The target is a cyclic nucleotide-binding domain-containing protein.

Target sequence: MIYEQLRDYIKGRIEVSDESLNTILSYFKPLKHAKNELLVSAGQTSQHTYFVGKGCLRIYYINEEGKDVTRYIAFENQIATALVSFITKAPSAEYIQVIEKSELLYISHEDFNHLLQIVPEWLQFYCRYLERAYVNNTNRLMSFTTMDARERYQLLLKINPTIVKRLPNKIVASYINVSQETLSRLKSKV

Starting minibinder: GDSDFSEFYSKEEGKAFQENLLEAIEEAIENGIMKEELISARDYLRELLKDGHYDAFIALGVLVVVLRALGSPEEKSAFLRKLFKS

Computed backbone of the complex, before any changes:
Amino acid sequence: MIYEQLRDYIKGRIEVSDESLNTILSYFKPLKHAKNELLVSAGQTSQHTYFVGKGCLRIYYINEEGKDVTRYIAFENQIATALVSFITKAPSAEYIQVIEKSELLYISHEDFNHLLQIVPEWLQFYCRYLERAYVNNTNRLMSFTTMDARERYQLLLKINPTIVKRLPNKIVASYINVSQETLSRLKSKV
Amino acid sequence: GDSDFSEFYSKEEGKAFQENLLEAIEEAIENGIMKEELISARDYLRELLKDGHYDAFIALGVLVVVLRALGSPEEKSAFLRKLFKS
């Protein structure tokens, strides 16, 4: 059940009482979406944080050349949000897309912030979440500035082979910032 | 090219994040939290905003440093409440 997945996810990251977990879970609501639906479009304010029970979400933007660039992929037992828009209420530059039929939990900005005030364990969880988000974003930026396409593909196979195995080539190419033609060549040599 | 991460977050998002963060830091200092990390972050964000340098990635890094520097859960929760403008 998706609420037990979220319970296990939180318990795996922080020390938390059952009472606090029950309080946290009570603010999350279920949501089902078909493939290819958008939860957030560029220009909209992001009003929710999502947890994936089944399916897959991606966060992407369109660069100045009109190219689709994937920033993040969330599989089962992962959180997705348009982080800066969620924090600031500024219009998002990014999209959140459902790329497989999905079963989600979501929490509103208001309820998220309320939990930060009343549940110390949720606060600890979020502080660690922000730190991991910063480290992940730093590592991805470094890969784009210090690695060629082949090196980025090999790193992806090492660190998160599920992206390559599970997702269409269009999305994999968008994730490591190469053309689909380049990706096809890289895959044929592996 | 220029950082793909910068393109991922708009200048509008960067400015908003830096402004919200600066306001939260200034409130924490006004309330007596006089840590060097907060004072340095305040001065850095003031300079970035004065120069029109808007970057949400930089702001996220500052947020992580500030949260680590805040000592108590009460300080962190008050800070995030102000940052979220709630």
């Amino acid at each position: 059940m998706i609420y037990e997945q979220l319970r296990d996810y939180i318990k795996g990251r922080i020390e938390v009482s059952d009472e606090s977990l029950n309080t946290i879970l009570s603010y999350f609501k279920p949501l089902k979406h078909a493939k290819n639906e958008l939860l957030v479009s560029a220009g909209q304010t992001s009003q929710h944080t999502y947890f994936v029970g089944k399916g897959c979400l991606r966060i992407y933007y369109i660069n100045e050349e009109g190219k689709d660039v994937t920033r993040y992929i969330a599989f089962e037992n992962q959180i997705a949000t348009a982080l800066v828009s969620f924090i600031t209420k500024a219009p998002s530059a990014e999209y959140i897309q459902v790329i497989e039929k999905s079963e989600l939990l979501y929490i509103s900005h208001e309820d998220f912030n309320h939990l930060l005030q009343i549940v110390p364990e949720w606060l600890q969880f979020y502080c660690r979440y922000l730190e991991r988000a910063y480290v992940n974003n730093t590592n991805r930026l470094m890969s784009f500035t210090t690695m060629d396409a082949r090196e980025r593909y090999q790193l992806l196979l090492k660190i998160n082979p599920t992206i390559v195995k599970r997702l269409p080539n269009k999305i994999v190419a968008s994730y490591i910032n190469v053309s689909q033609e380049t990706l096809s060549r890289l895959k044929s040599k592996v | 090219g220029d950082s793909d991460f910068s393109e991922f977050y708009s200048k509008e998002e960067g400015k908003a994040f830096q402004e919200n963060l600066l306001e939260a830091i200034e409130e924490a200092i006004e309330n007596g939290i006089m840590k060097e990390e907060l004072i340095s972050a305040r001065d850095y964000l003031r300079e970035l905003l004065k120069d029109g340098h808007y970057d949400a990635f930089i702001a996220l890094g500052v947020l992580v440093v500030v949260l680590r520097a805040l000592g108590s859960p009460e300080e962190k929760s008050a800070f995030l409440r102000k940052l979220f403008k709630s």

Every structure and outcome here reflects how a prediction model sees the interface, not a laboratory measurement.

What does Phe57Trp do to the starting binder? The candidate ranks worse. On binder helix 4, tryptophan keeps phenylalanine's contacts with target Tyr134, Asn137 and Thr138, reaches Leu141 and hydrogen-bonds to Thr138. Those gains don't explain the decline, though the site may disfavor bulk.

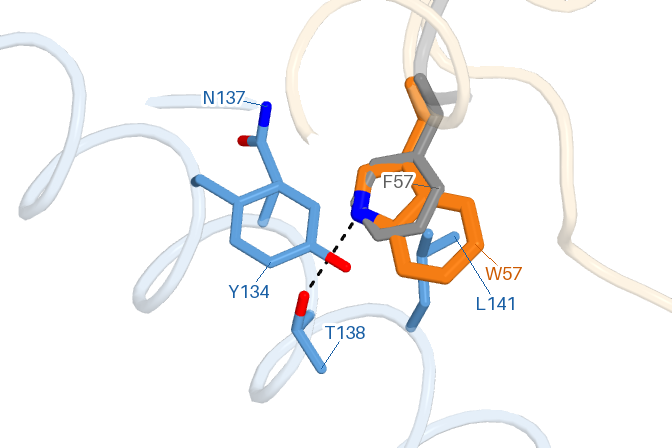
Phe57Trp beside target Tyr134, Asn137, Thr138 and Leu141, with the old side chain gray, the new one orange and target residues blue. The close-ups each come from a single predicted structure, whose polar contacts are dashed; the text goes by what most predictions agree on, which may be fewer bonds.

How do Ala16Gln and Leu60Met fare together? They underperform badly in silico. Gln16, on helix 2, adds target Ala90 to its Thr88 contact, while Met60, on helix 4, keeps target Leu83 and Tyr134 but loses Ala133. This pairing cannot separate their effects.

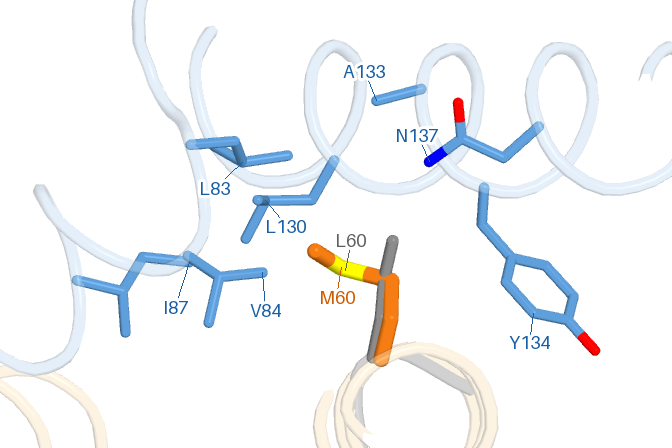
Leu60Met among target Leu83, Leu130, Ala133 and Tyr134.

What about Leu60Ile? It is predicted to bind far worse than the parent sequence. Isoleucine retains target Tyr134 but loses Leu83 and Ala133. It matches leucine in size yet branches closer to the backbone, which suggests that shape matters in this hydrophobic patch.

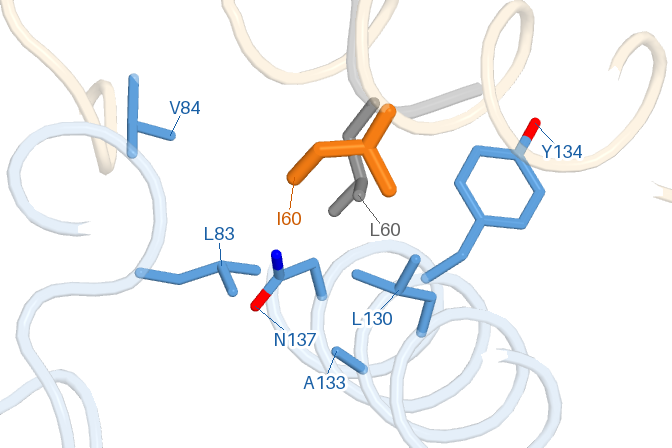
Leu60Ile with target Leu83, Ala133 and Tyr134.

And Leu60Phe? This candidate ranks far worse. The ring keeps leucine's partners and adds target Leu130, but binder Leu63 and Val64 both lose touch with that residue. The extra bulk may keep the rest of helix 4 from settling against the target.

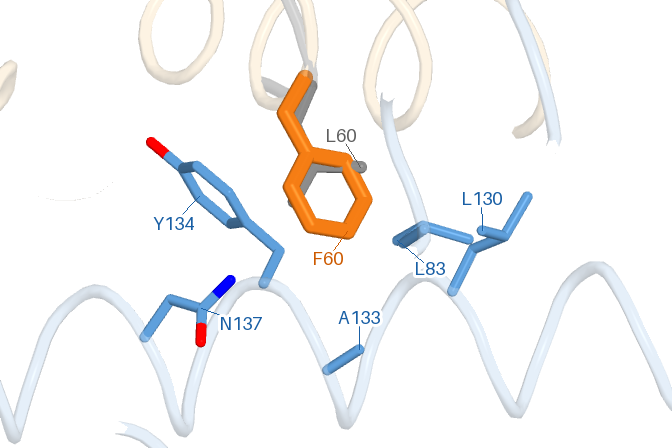
Leu60Phe near target Leu83, Leu130, Ala133 and Tyr134.

What happens with Phe8Val plus Glu12Lys? The ranking stays about level, and the parent sequence stands. Binder loop position 8 trades target Tyr61 and Arg71 for Asn137 and Leu141, while Lys12 only grazes target Ala93. New contacts from binder Tyr9, Ser10 and Asn20 may offset what is lost.

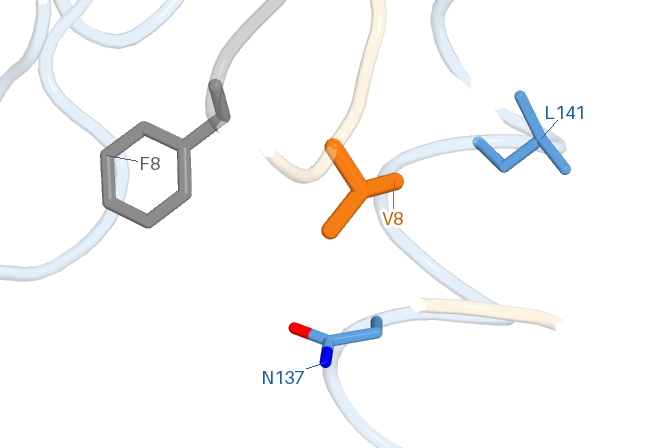
Phe8Val by target Asn137 and Leu141, with the old binder laid onto the new pose.

How does Leu60Met do alone? It underperforms by a wide margin in silico, so it needs no help from Ala16Gln to cause a large drop. Target Ala133 is lost again, and binder Leu63 and Val64 leave target Leu130. A flexible, unbranched chain seems a poor substitute for leucine's forked tip.

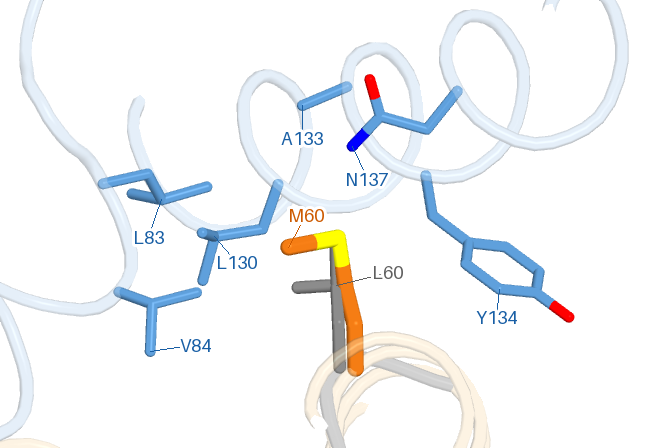
Leu60Met alongside target Leu83, Leu130, Ala133 and Tyr134.

Where do Glu7Arg and Glu13Asn take the design? Predicted binding is much worse. Glu13, on helix 2, lies against target Val84, Ser92 and Ala93 and hydrogen-bonds to the Ala93 backbone, whereas the shorter asparagine keeps only Val84. Position 7 gives up just a glancing contact with target Tyr61, making position 13 the likelier cause, though neither change is isolated.

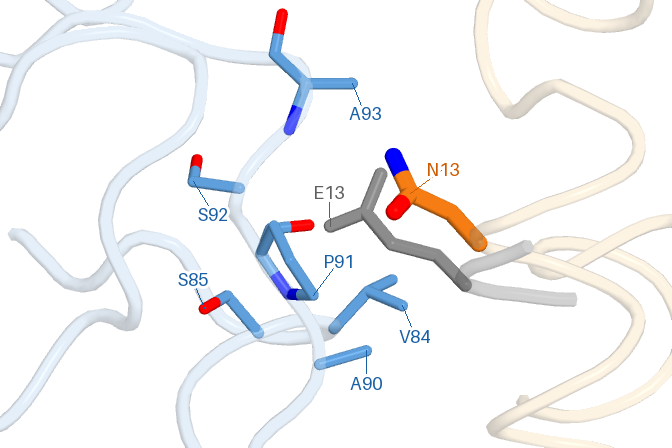
Glu13Asn beside target Val84, Ser92 and Ala93.

What comes of pairing Leu63Met with Phe84Thr? The pair ranks far worse. Met63 still meets target Leu130. Phe84, on helix 5, nestles among target Phe86, Ile87, His109, Asn113, Leu116 and Tyr126, but threonine manages only Ile87 and hydrogen bonding to Asn113. A small polar residue may leave this largely hydrophobic pocket underfilled, although Met63 could contribute.

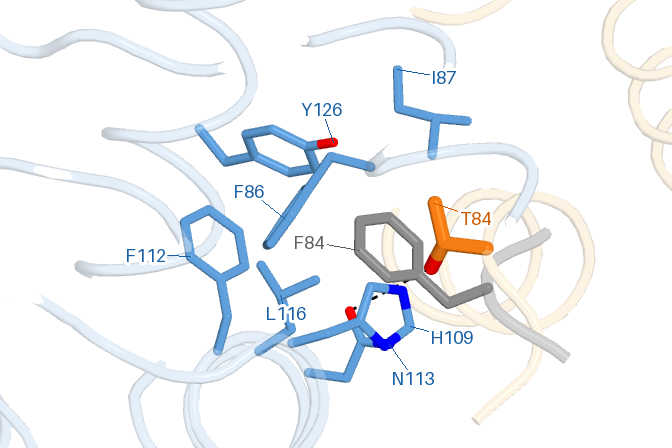
Phe84Thr amid target Phe86, Ile87, Asn113 and Tyr126.

How about Gly1Ser with Phe57Asp? This candidate ranks better and becomes the parent sequence. Position 1 has no stable target contact before or after. Asp57 exchanges the ring's packing against target Tyr134 and Thr138 for a hydrogen bond to Asn137 and contact with Leu141, while binder Tyr9 gains a hydrogen bond to target Arg71. A small polar partner for the Asn137 amide plausibly helps, but the two changes are not tested separately.

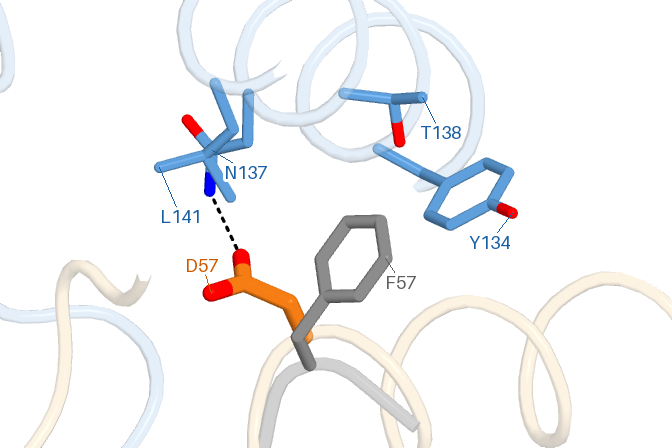
Phe57Asp with target Tyr134, Asn137, Thr138 and Leu141.

What does Asn20Met do to this parent sequence? It performs about the same in silico and is not kept. Methionine firms up a faint contact between helix 2 and target Thr88, while binder Leu80 loses target Leu116, perhaps an even trade.

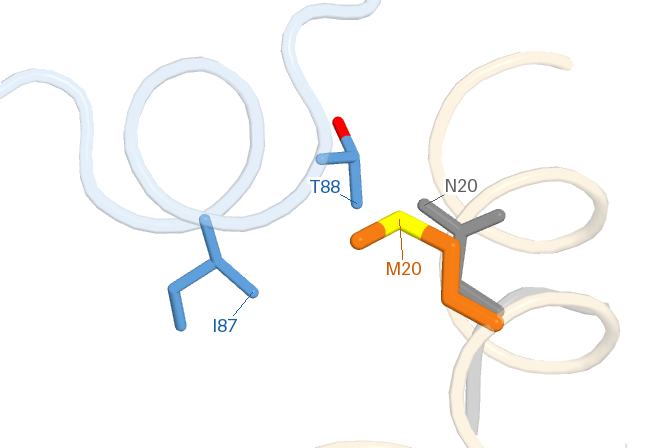
Asn20Met next to target Ile87 and Thr88.

How does Glu13Ala compare? It is predicted to bind far worse. Alanine only brushes target Val84, Pro91 and Ala93, the hydrogen bond to the Ala93 backbone disappears, and the binder shifts its pose. Together with the asparagine candidate, this suggests that glutamate's reach and hydrogen bonding help hold the binder in place.

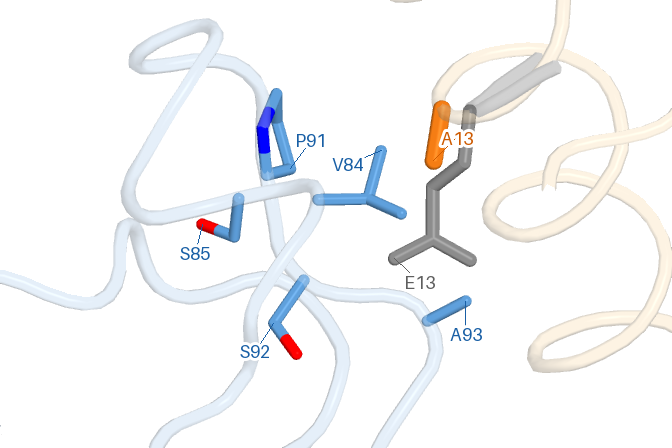
Glu13Ala near target Val84, Pro91, Ser92 and Ala93.

What if Phe8Val accompanies Leu80Trp? The combination underperforms heavily in silico. In the current parent sequence, Phe8 rests against target Arg71, Asn137, Arg140, Leu141 and Phe144; valine reaches just Tyr61 and Arg71. Trp80, on helix 5, spreads from target Leu116 to Leu123, Tyr126, Cys127 and Leu130. Since Phe8Val is tolerated in an earlier setting, crowding by tryptophan is plausible, but the Phe8 ring may also matter more now.

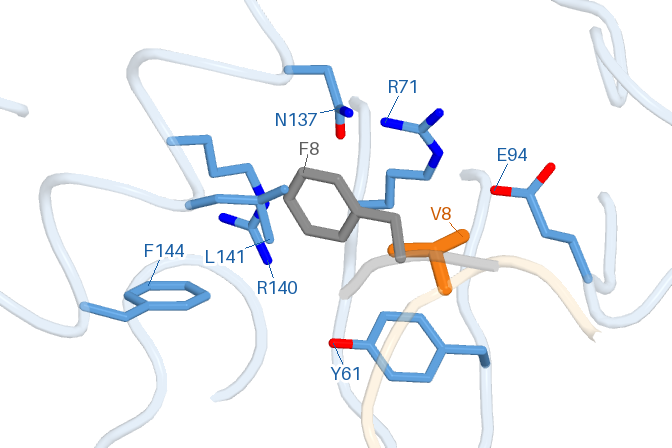
Phe8Val among target Tyr61, Arg71, Asn137, Leu141 and Phe144.

Where does Phe84Met land? It outperforms the parent sequence in silico and is carried forward. Methionine keeps target Phe86, Ile87, Asn113 and Tyr126 while giving up His109, Phe112 and Leu116. The contacts alone don't explain the gain. A flexible hydrophobic chain may fit more comfortably than a rigid ring while filling space that threonine cannot.

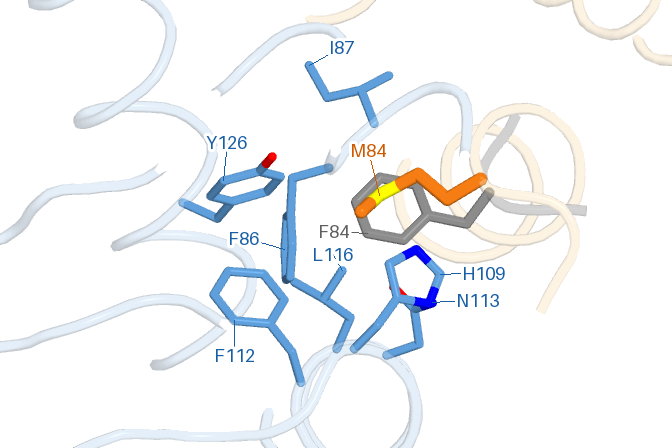
Phe84Met amid target Phe86, Ile87, Asn113 and Tyr126.

What do Ser6Asn and Ala16Val do together? The ranking hardly moves, and neither is adopted. Position 6, on helix 1, still only skims target Leu141. Val16 sits more snugly against target Thr88 and Ala90, but binder Asn20 loses its hydrogen bond to the Thr88 backbone, possibly cancelling any benefit.

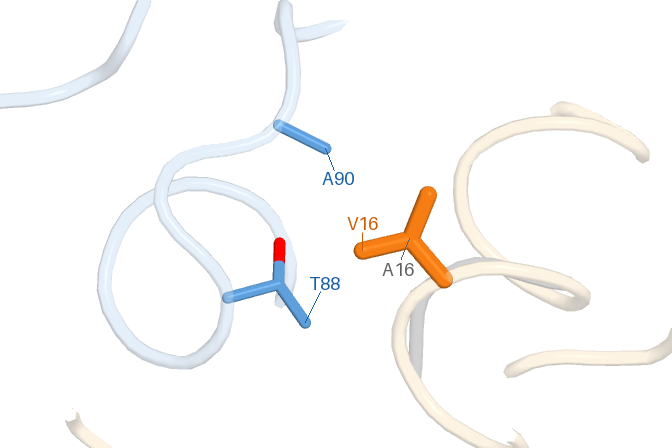
Ala16Val beside target Thr88 and Ala90.

And Lys85Asn? Predicted binding is essentially unchanged, so the parent sequence stays. In the binder's tail, lysine has no lasting target contact, and asparagine makes only glancing ones with target Lys89, His109 and Asn113, apparently too faint to matter.

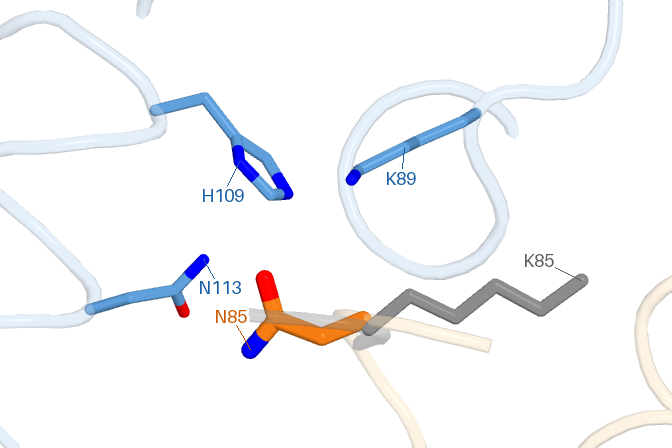
Lys85Asn near target Lys89, His109 and Asn113.

How does Asp57Ser fare? It ranks about the same, and aspartate remains. Serine preserves the hydrogen bond to target Asn137 without the Leu141 contact. Given the tryptophan result, small size and hydrogen bonding seem more important here than negative charge.

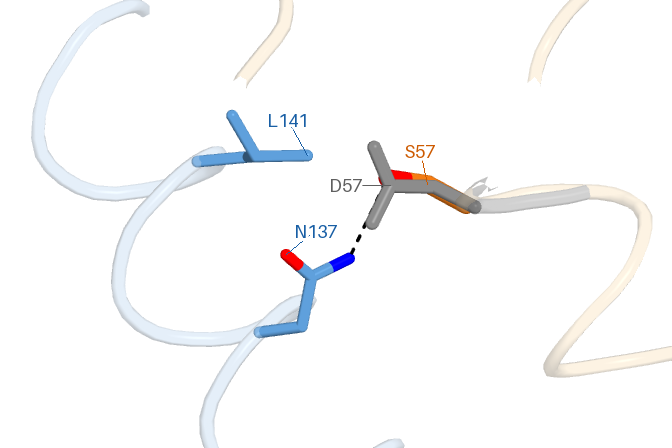
Asp57Ser with target Asn137 and Leu141.

What follows from Asp4Glu plus Arg68Lys? The candidate roughly ties the parent sequence in silico and is set aside. Asp4 sits near the similarly charged target Glu65, an encounter Glu4 avoids without evident reward. Lys68, on helix 4, maintains the salt bridge to target Glu131, suggesting that either positive side chain serves.

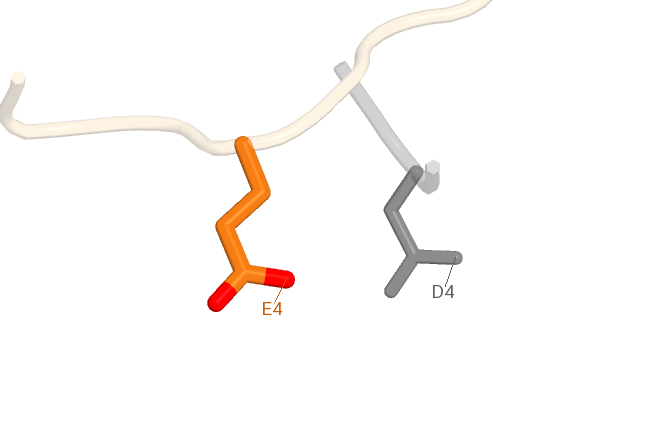
Asp4Glu, with the old binder laid onto the new pose and no target residue close enough to draw.

What about Ser6Asp with Leu60Phe? The pair ranks far worse. Position 6 still just grazes target Leu141. Phe60 keeps target Leu83 and Tyr134 and gains Val84 and Ile87, but loses Ala133, while binder Ala56 loses target Val84. Because Leu60Phe also fares badly alone, the ring is the likely cause.

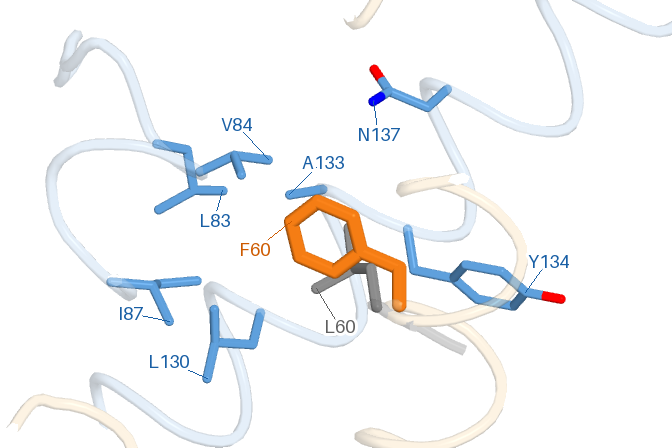
Leu60Phe among target Leu83, Val84, Ile87, Ala133 and Tyr134.

The best design overall carries Gly1Ser, Phe57Asp and Phe84Met, and ranks far better than the start, with a confidently predicted interface.

Final sequence: SDSDFSEFYSKEEGKAFQENLLEAIEEAIENGIMKEELISARDYLRELLKDGHYDADIALGVLVVVLRALGSPEEKSAFLRKLMKS

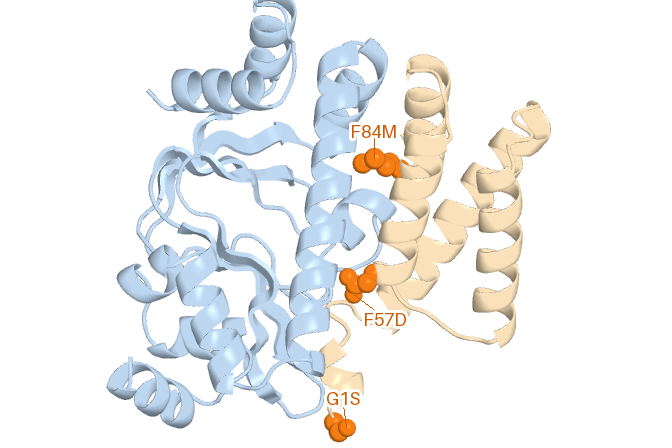
The final complex, with the target pale blue, the binder pale orange and the side chains changed by Gly1Ser, Phe57Asp and Phe84Met as orange spheres.

For this target, the predictions favor leucine at binder position 60, fitted against target Leu83, Ala133 and Tyr134, and glutamate at 13, reaching the target's Ala93 backbone. They prefer methionine at 84, in the pocket around target Phe86, Ile87 and Tyr126, and appear to favor a small hydrogen-bonding residue at 57, facing target Asn137. The best design also retains aromatic Phe8 and Tyr9 beside target Arg71, and a positive charge at 68 opposite target Glu131, though their importance is not isolated.

The predictions disfavor isoleucine, methionine or phenylalanine at 60, a shortened side chain at 13 and tryptophan at 57. Threonine at 84 and tryptophan at 80 are suspect, on the evidence of paired changes only. Across these candidates, a side chain's shape and polar partners seem better guides to predicted binding than how much of the target it touches.